Engineer: The target is the pyrin domain of human NACHT, LRR and PYD domains-containing protein 1: MAGGAWGRLACYLEFLKKEELKEFQLLLANKAHSRSSSGETPAQPEKTSGMEVASYLVAQYGEQRAWDLALHTWEQMGLRSLCAQAQEGAGH

The starting design is a 74-residue minibinder: SLRREIRALRRKARRMLSRKDLRDLRRVIRYLVRNMPEDDARFYVRMIGNAKSSSEMRRALRAPKRVVDYYAAQ

Folding the sequences together gives this model.
């Protein structure tokens, strides 16, 4: 099913604590370095849900790149068990 | 098997979720089983089933519910 990556990404991001989701968004903003405009994410980070972040990533980068970017960001955050779980389930 | 995992999830959820949330869970599981590859359905079932508290399970159900609602509306 073509929509699986968005749904899985949304689930992981909704499960993060508020502080973790904020850090995830900040690290994503830093990765948008190739644009000359501000790398600010839409809306206030403390009010943005994991579902909204997942939708933004998939819309901006497509499912494959959104997933790869999320994995790299979780690695930067030191979320080793999350990365391992996400990689185990990536076979489809 | 996925059927066994679903039964275990439903038993656990009866102890942890409200009547309203149980209806949502049943609808979500039915959709997942009928419309997604087994590996994806298993992922969602395990994500919800790994919850350690009622609030954690309700939170874990939110995203699958929104995913199902999105696809059902198409």
């Amino acid at each position: 099913m073509a929509g699986g990556a968005w749904g899985r990404l949304a689930c992981y991001l909704e499960f993060l604590k508020k502080e973790e989701l904020k850090e995830f968004q900040l690290l994503l903003a830093n990765k948008a370095h190739s644009r000359s405009s501000s790398g600010e994410t839409p809306a206030q980070p403390e009010k943005t849900s994991g579902m909204e972040v997942a939708s933004y990533l998939v819309a901006q980068y497509g499912e494959q790149r959104a997933w790869d970017l999320a994995l790299h960001t979780w690695e930067q955050m030191g979320l080793r068990s999350l990365c391992a779980q996400a990689q185990e389930g990536a076979g489809h | 098997s996925l059927r066994r995992e679903i039964r275990a999830l439903r038993r656990k959820a009866r102890r942890m979720l409200s009547r309203k949330d149980l209806r949502d869970l049943r609808r979500v599981i039915r959709y997942l089983v009928r419309n997604m590859p087994e590996d994806d359905a298993r992922f969602y079932v395990r994500m919800i089933g790994n919850a350690k508290s009622s609030s954690e399970m309700r939170r874990a159900l939110r995203a699958p519910k929104r995913v199902v609602d999105y696809y059902a509306a198409q």

Where do they meet?

Analyst: The structures and binding outcomes here are all computed, not measured. On binder helix 3, Phe43, Tyr44 and Met47 surround target Cys11, while Asp40 forms a salt bridge with target Arg8. Binder helix 4 also covers target Cys11 and reaches Gly3, Gly7, Glu14 and Met51.

Engineer: The first step is D39T with Y44H. Would this variant outcompete the starting design?

Analyst: Plausibly not; their predicted affinities look evenly matched. Binder Thr39 loses the aspartate's hydrogen bonds to target Arg8 and His92. Binder His44 keeps target Cys11 but trades Gly7 and Arg8 for Tyr12. The binder shifts, and new contacts with target Ala86 and Ala90 may offset the losses.

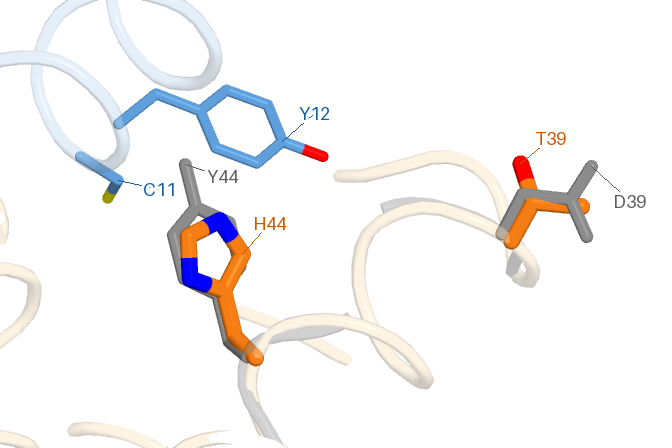
Y44H and D39T with target Cys11 and Tyr12, showing old side chains in gray, new ones in orange and target residues in blue. Throughout, dashed lines are the polar contacts of just the one model drawn; some don't hold up in repeat predictions, and the text doesn't count them.

Engineer: How would you categorise Y44D with R66F: affinity-enhancing, reducing or neutral?

Analyst: Affinity-reducing, by prediction. Binder Tyr44 lay against target Gly7 and Cys11, and binder Arg66 against target Met51. The variant cannot be placed reliably. Putting a carboxylate where a ring packed may be costly, but either edit could be responsible.

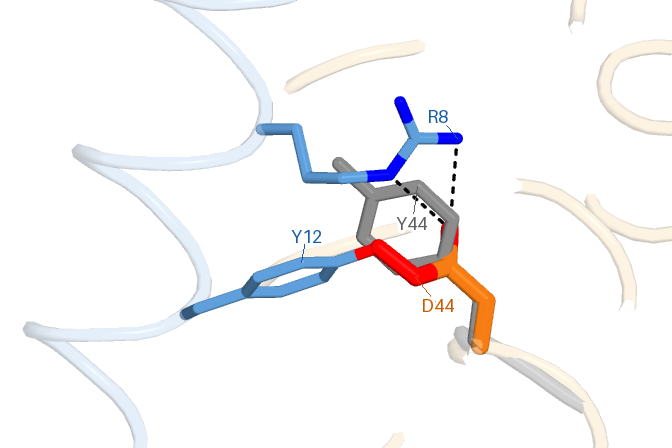
Y44D with target Arg8 and Tyr12.

Engineer: Compare D40E plus E56V with the starting design. Which binds more tightly?

Analyst: The starting design is predicted to. Its Asp40 pairs with target Arg8, while its Glu56, on helix 4, has no stable partner. The variant's placement is uncertain, so contacts cannot explain the loss.

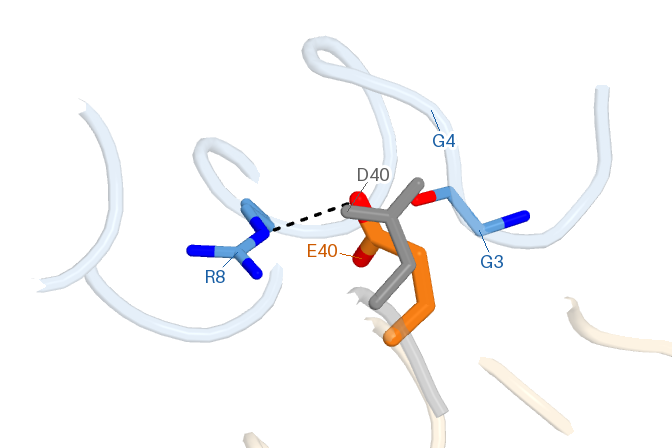
D40E with target Gly3, Gly4 and Arg8.

Engineer: True or false: N35H would outperform the starting design.

Analyst: True, it is predicted to bind better, and it becomes the current lead. This helix 2 position goes from grazing target Met1 to grazing Ala2, and binder Met47 loses target Phe15. Those changes do not explain the gain.

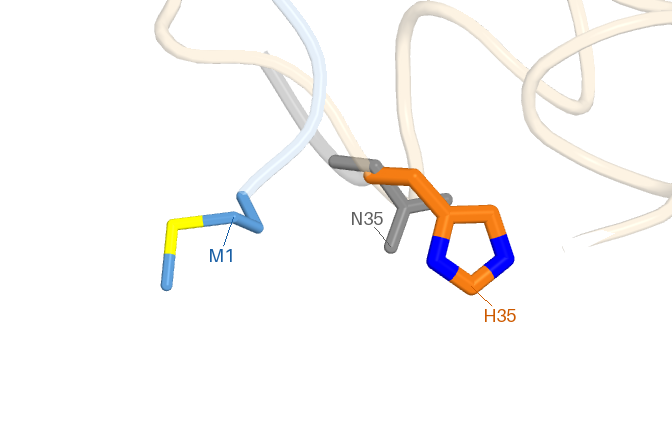
N35H with target Met1.

Engineer: Would D40V with Y70I outcompete the current lead?

Analyst: No, it is expected to lose heavily, and no reliable binding arrangement emerges. Valine cannot keep binder Asp40's salt bridge to target Arg8, and isoleucine removes the helix 4 ring that rested on target Trp6. Either loss could matter.

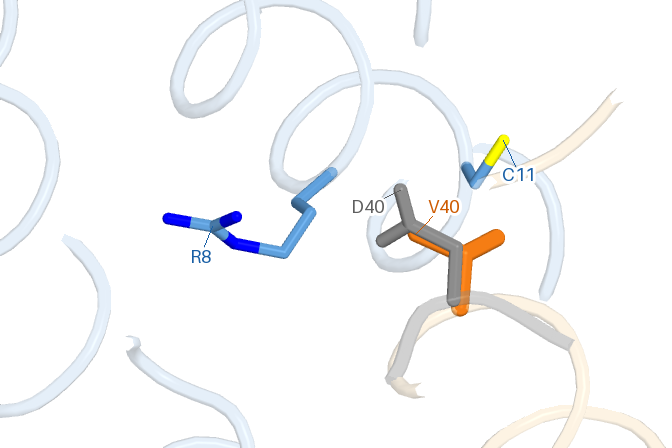
D40V with target Arg8 and Cys11.

Engineer: Categorise the next step, M47F with S55D.

Analyst: Affinity-enhancing in the predictions, so both edits carry forward. In the previous lead, binder Met47 touched target Cys11 and Tyr12; Phe47 holds both and adds Phe15. A ring plausibly suits this aromatic patch. Binder Asp55, on helix 4, makes no lasting contact, though its contribution cannot be separated out.

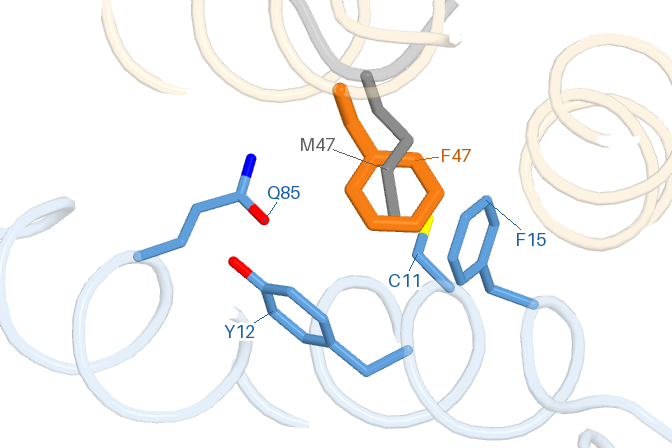
M47F with target Cys11, Tyr12, Phe15 and Gln85.

Engineer: Which binds more tightly, R59Y or the current lead?

Analyst: Neither; they are modelled as equivalent. On binder helix 4, Tyr59 still leans on target Phe15 but loses arginine's hydrogen bond to that backbone and its contact with target Lys17. A salt bridge to target Glu14 passes from binder Arg66 to Arg62, and new packing on target Gly7 may compensate for the losses.

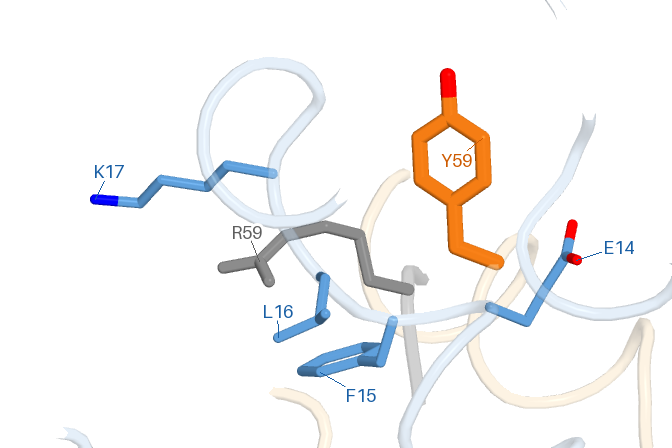
R59Y with target Glu14, Phe15, Leu16 and Lys17.

Engineer: True or false: A60Y would outperform the current lead.

Analyst: False, it is predicted to bind far more weakly. Binder Ala60, on helix 4, sits against target Phe15. Tyrosine probably needs more room than is available, though the variant yields no dependable structure to confirm that.

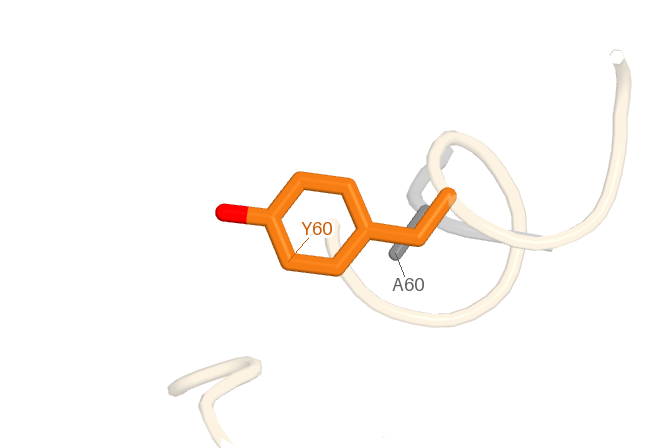
A60Y, with no target residue near enough to draw.

Engineer: Would Y70L outcompete the current lead?

Analyst: Plausibly not; the predictions put them level. In this lead, binder Tyr70 only brushes target Trp6, and Leu70 brushes target Met51 instead. Exchanging one marginal contact for another seems to cost little.

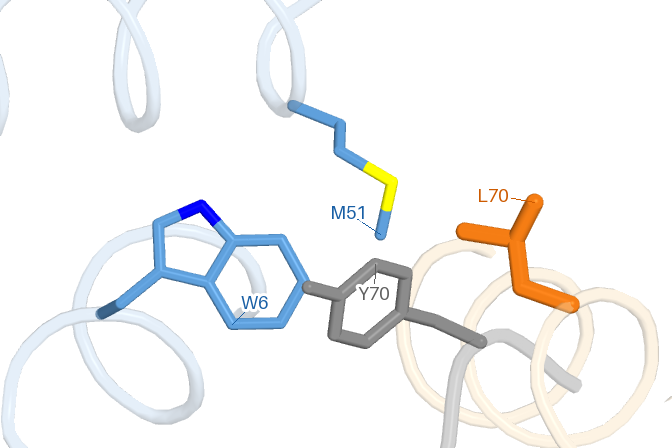
Y70L with target Trp6 and Met51.

Engineer: How would you categorise D40E on its own?

Analyst: Affinity-enhancing, as computed, and it joins the current lead. By now binder Asp40 has no steady partner. The longer glutamate just reaches target Gly3 and Gly4, and binder Tyr44 regains target Gly7, which may help, although binder Arg59 loses target Lys17. The earlier loss with this edit may therefore reflect E56V or the different background.

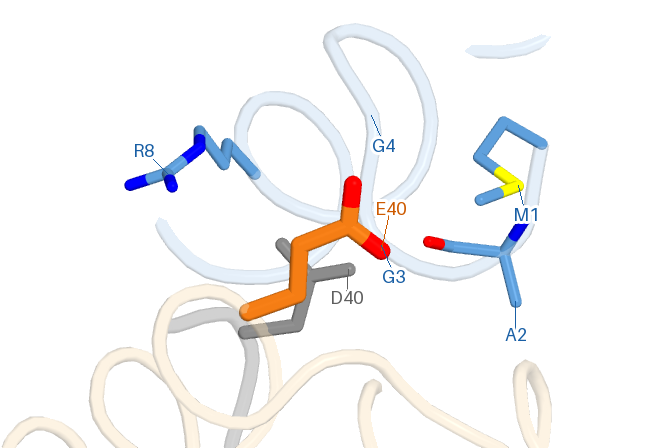
D40E with target Gly3, Gly4 and Arg8.

Engineer: Compare R66L with the current lead. Which holds the target more tightly?

Analyst: Neither, by prediction. Arginine and leucine both rest against target Met51, suggesting that this contact needs a stretch of hydrocarbon more than a charge. The binder keeps Arg66.

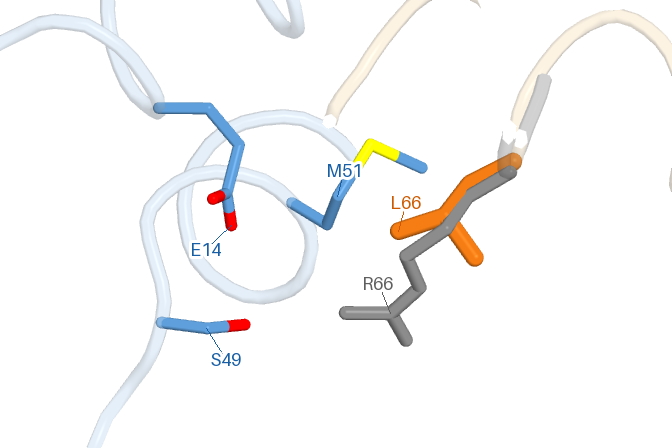
R66L with target Glu14, Ser49 and Met51.

Engineer: True or false: A63N would bind better than the current lead.

Analyst: False, it is expected to do much worse. Binder Ala63, on helix 4, nestles among target Ala10, Cys11 and Glu14. The variant has no trustworthy placement, but a larger, polar amide would plausibly crowd that spot and be hard to satisfy with hydrogen bonds.

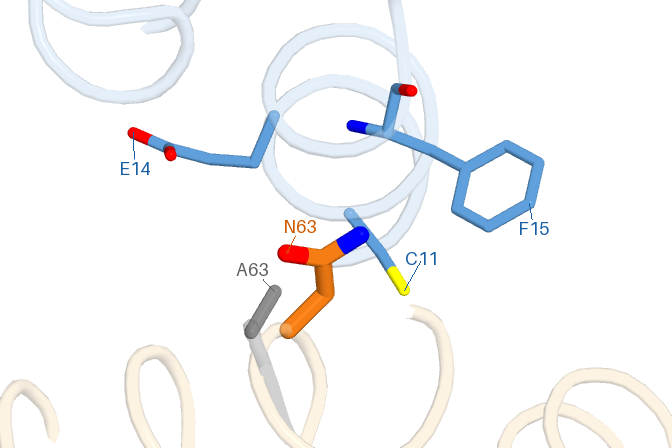
A63N with target Cys11, Glu14 and Phe15.

Engineer: Would Y44H with F47I outcompete the current lead?

Analyst: No, it is predicted to lose by a wide margin. Binder Ile47 retains target Phe15 but gives up Cys11 and Tyr12, while binder His44 swaps target Gly7 for Tyr12. The binder shifts, and its Phe43 leaves target Arg8 and Cys11. Y44H was tolerated alongside D39T, which casts suspicion on F47I without isolating it.

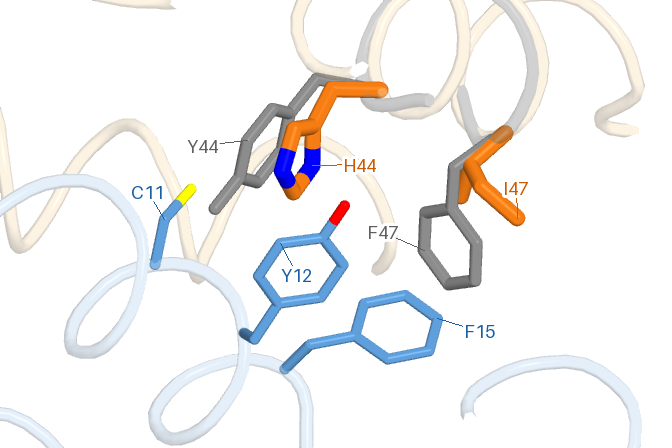
Y44H and F47I with target Cys11, Tyr12 and Phe15.

Engineer: Categorise F43P with R66V.

Analyst: Strongly affinity-reducing in the predictions, with no credible bound arrangement. Binder Phe43 spanned target Arg8, Cys11 and Tyr12, and binder Arg66 met target Met51. Proline removes the ring and tends to break helices, making it the likelier cause, although valine may contribute.

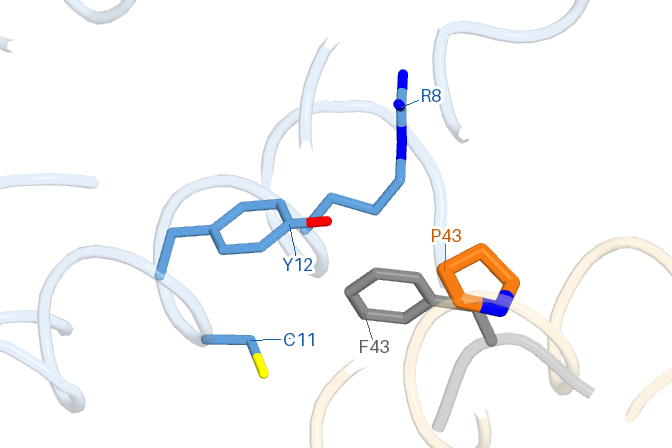
F43P with target Arg8, Cys11 and Tyr12.

Engineer: Which binds more tightly, N50R plus R66K or the current lead?

Analyst: The variant is predicted to, and both edits are kept. On binder helix 3, Asn50 had no regular partner, whereas the longer Arg50 lies against target Gln85 and hydrogen-bonds to it. Binder Lys66 preserves the contact with target Met51 and adds a salt bridge to Glu14. Either new polar interaction, or both, could account for the gain.

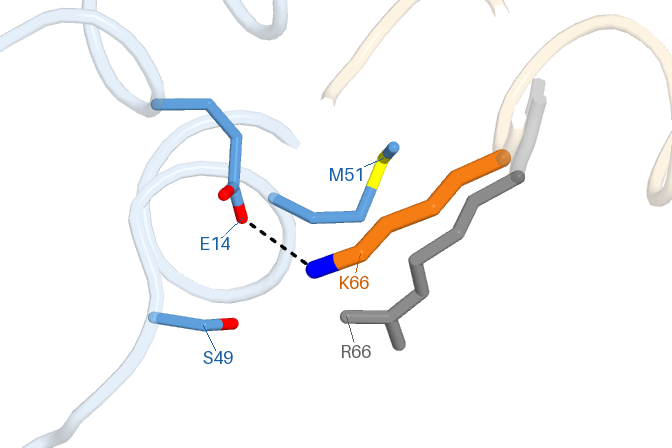
R66K with target Glu14, Ser49 and Met51.

Engineer: True or false: A60I with Y70A would outperform the current lead.

Analyst: False, the two are expected to tie, so neither edit is kept. Binder position 60 still touches target Phe15, and position 70 still touches target Trp6. Isoleucine apparently fits at 60 where tyrosine did not, though the two edits could have opposing effects.

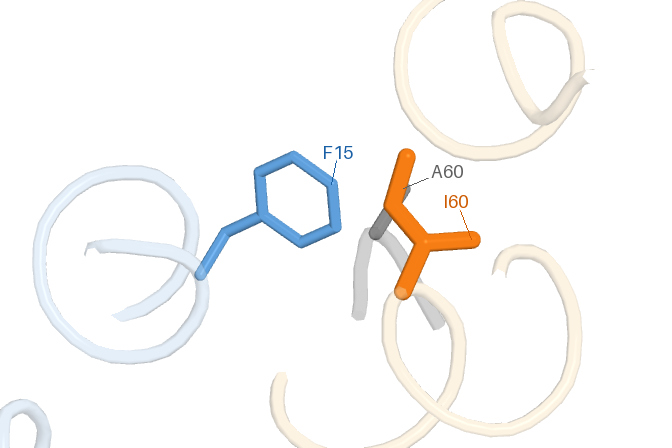
A60I with target Phe15.

Engineer: Which design comes out best overall?

Analyst: The one carrying N35H, D40E, M47F, N50R, S55D and R66K, which has a confidently modelled interface and is predicted to bind far better than the start: SLRREIRALRRKARRMLSRKDLRDLRRVIRYLVRHMPEDEARFYVRFIGRAKSSDEMRRALRAPKKVVDYYAAQ

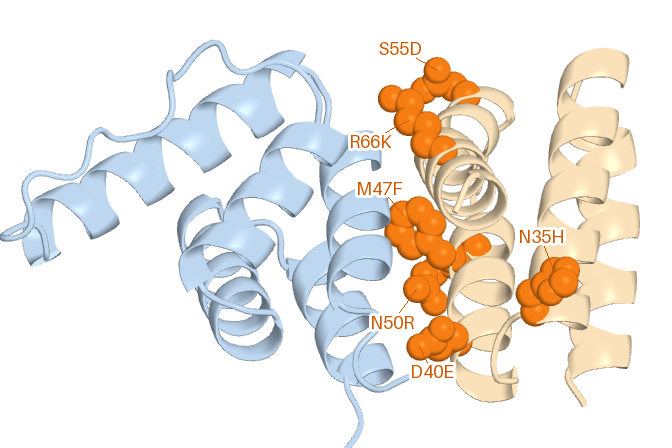
The final complex, with the target in pale blue, the binder in pale orange and side chains that differ from the start as orange spheres.

Engineer: What does this target want from a binder?

Analyst: The predictions favor two helices covering target Cys11 and its neighbours. On binder helix 3, they favor aromatic rings at 43, 44 and 47, which together span target Gly7, Arg8, Cys11, Tyr12 and Phe15. On binder helix 4, they favor a small residue at 63, beside Pro64, and a nonpolar one of modest size at 60. Binder Val67, Tyr70 and Tyr71 cover target Trp6, though position 70 seems flexible in what it accepts.

Around that core, they favor long polar side chains: binder Glu40 near target Gly3 and Gly4, and the pair Arg50 and Lys66 reaching target Gln85 and Glu14. Binder His35 also helps, for reasons the contacts leave unclear. They disfavor tyrosine at binder position 60 and asparagine at 63 and, on the weaker evidence of paired edits, valine at 40, proline at 43, aspartate at 44 and isoleucine at 47.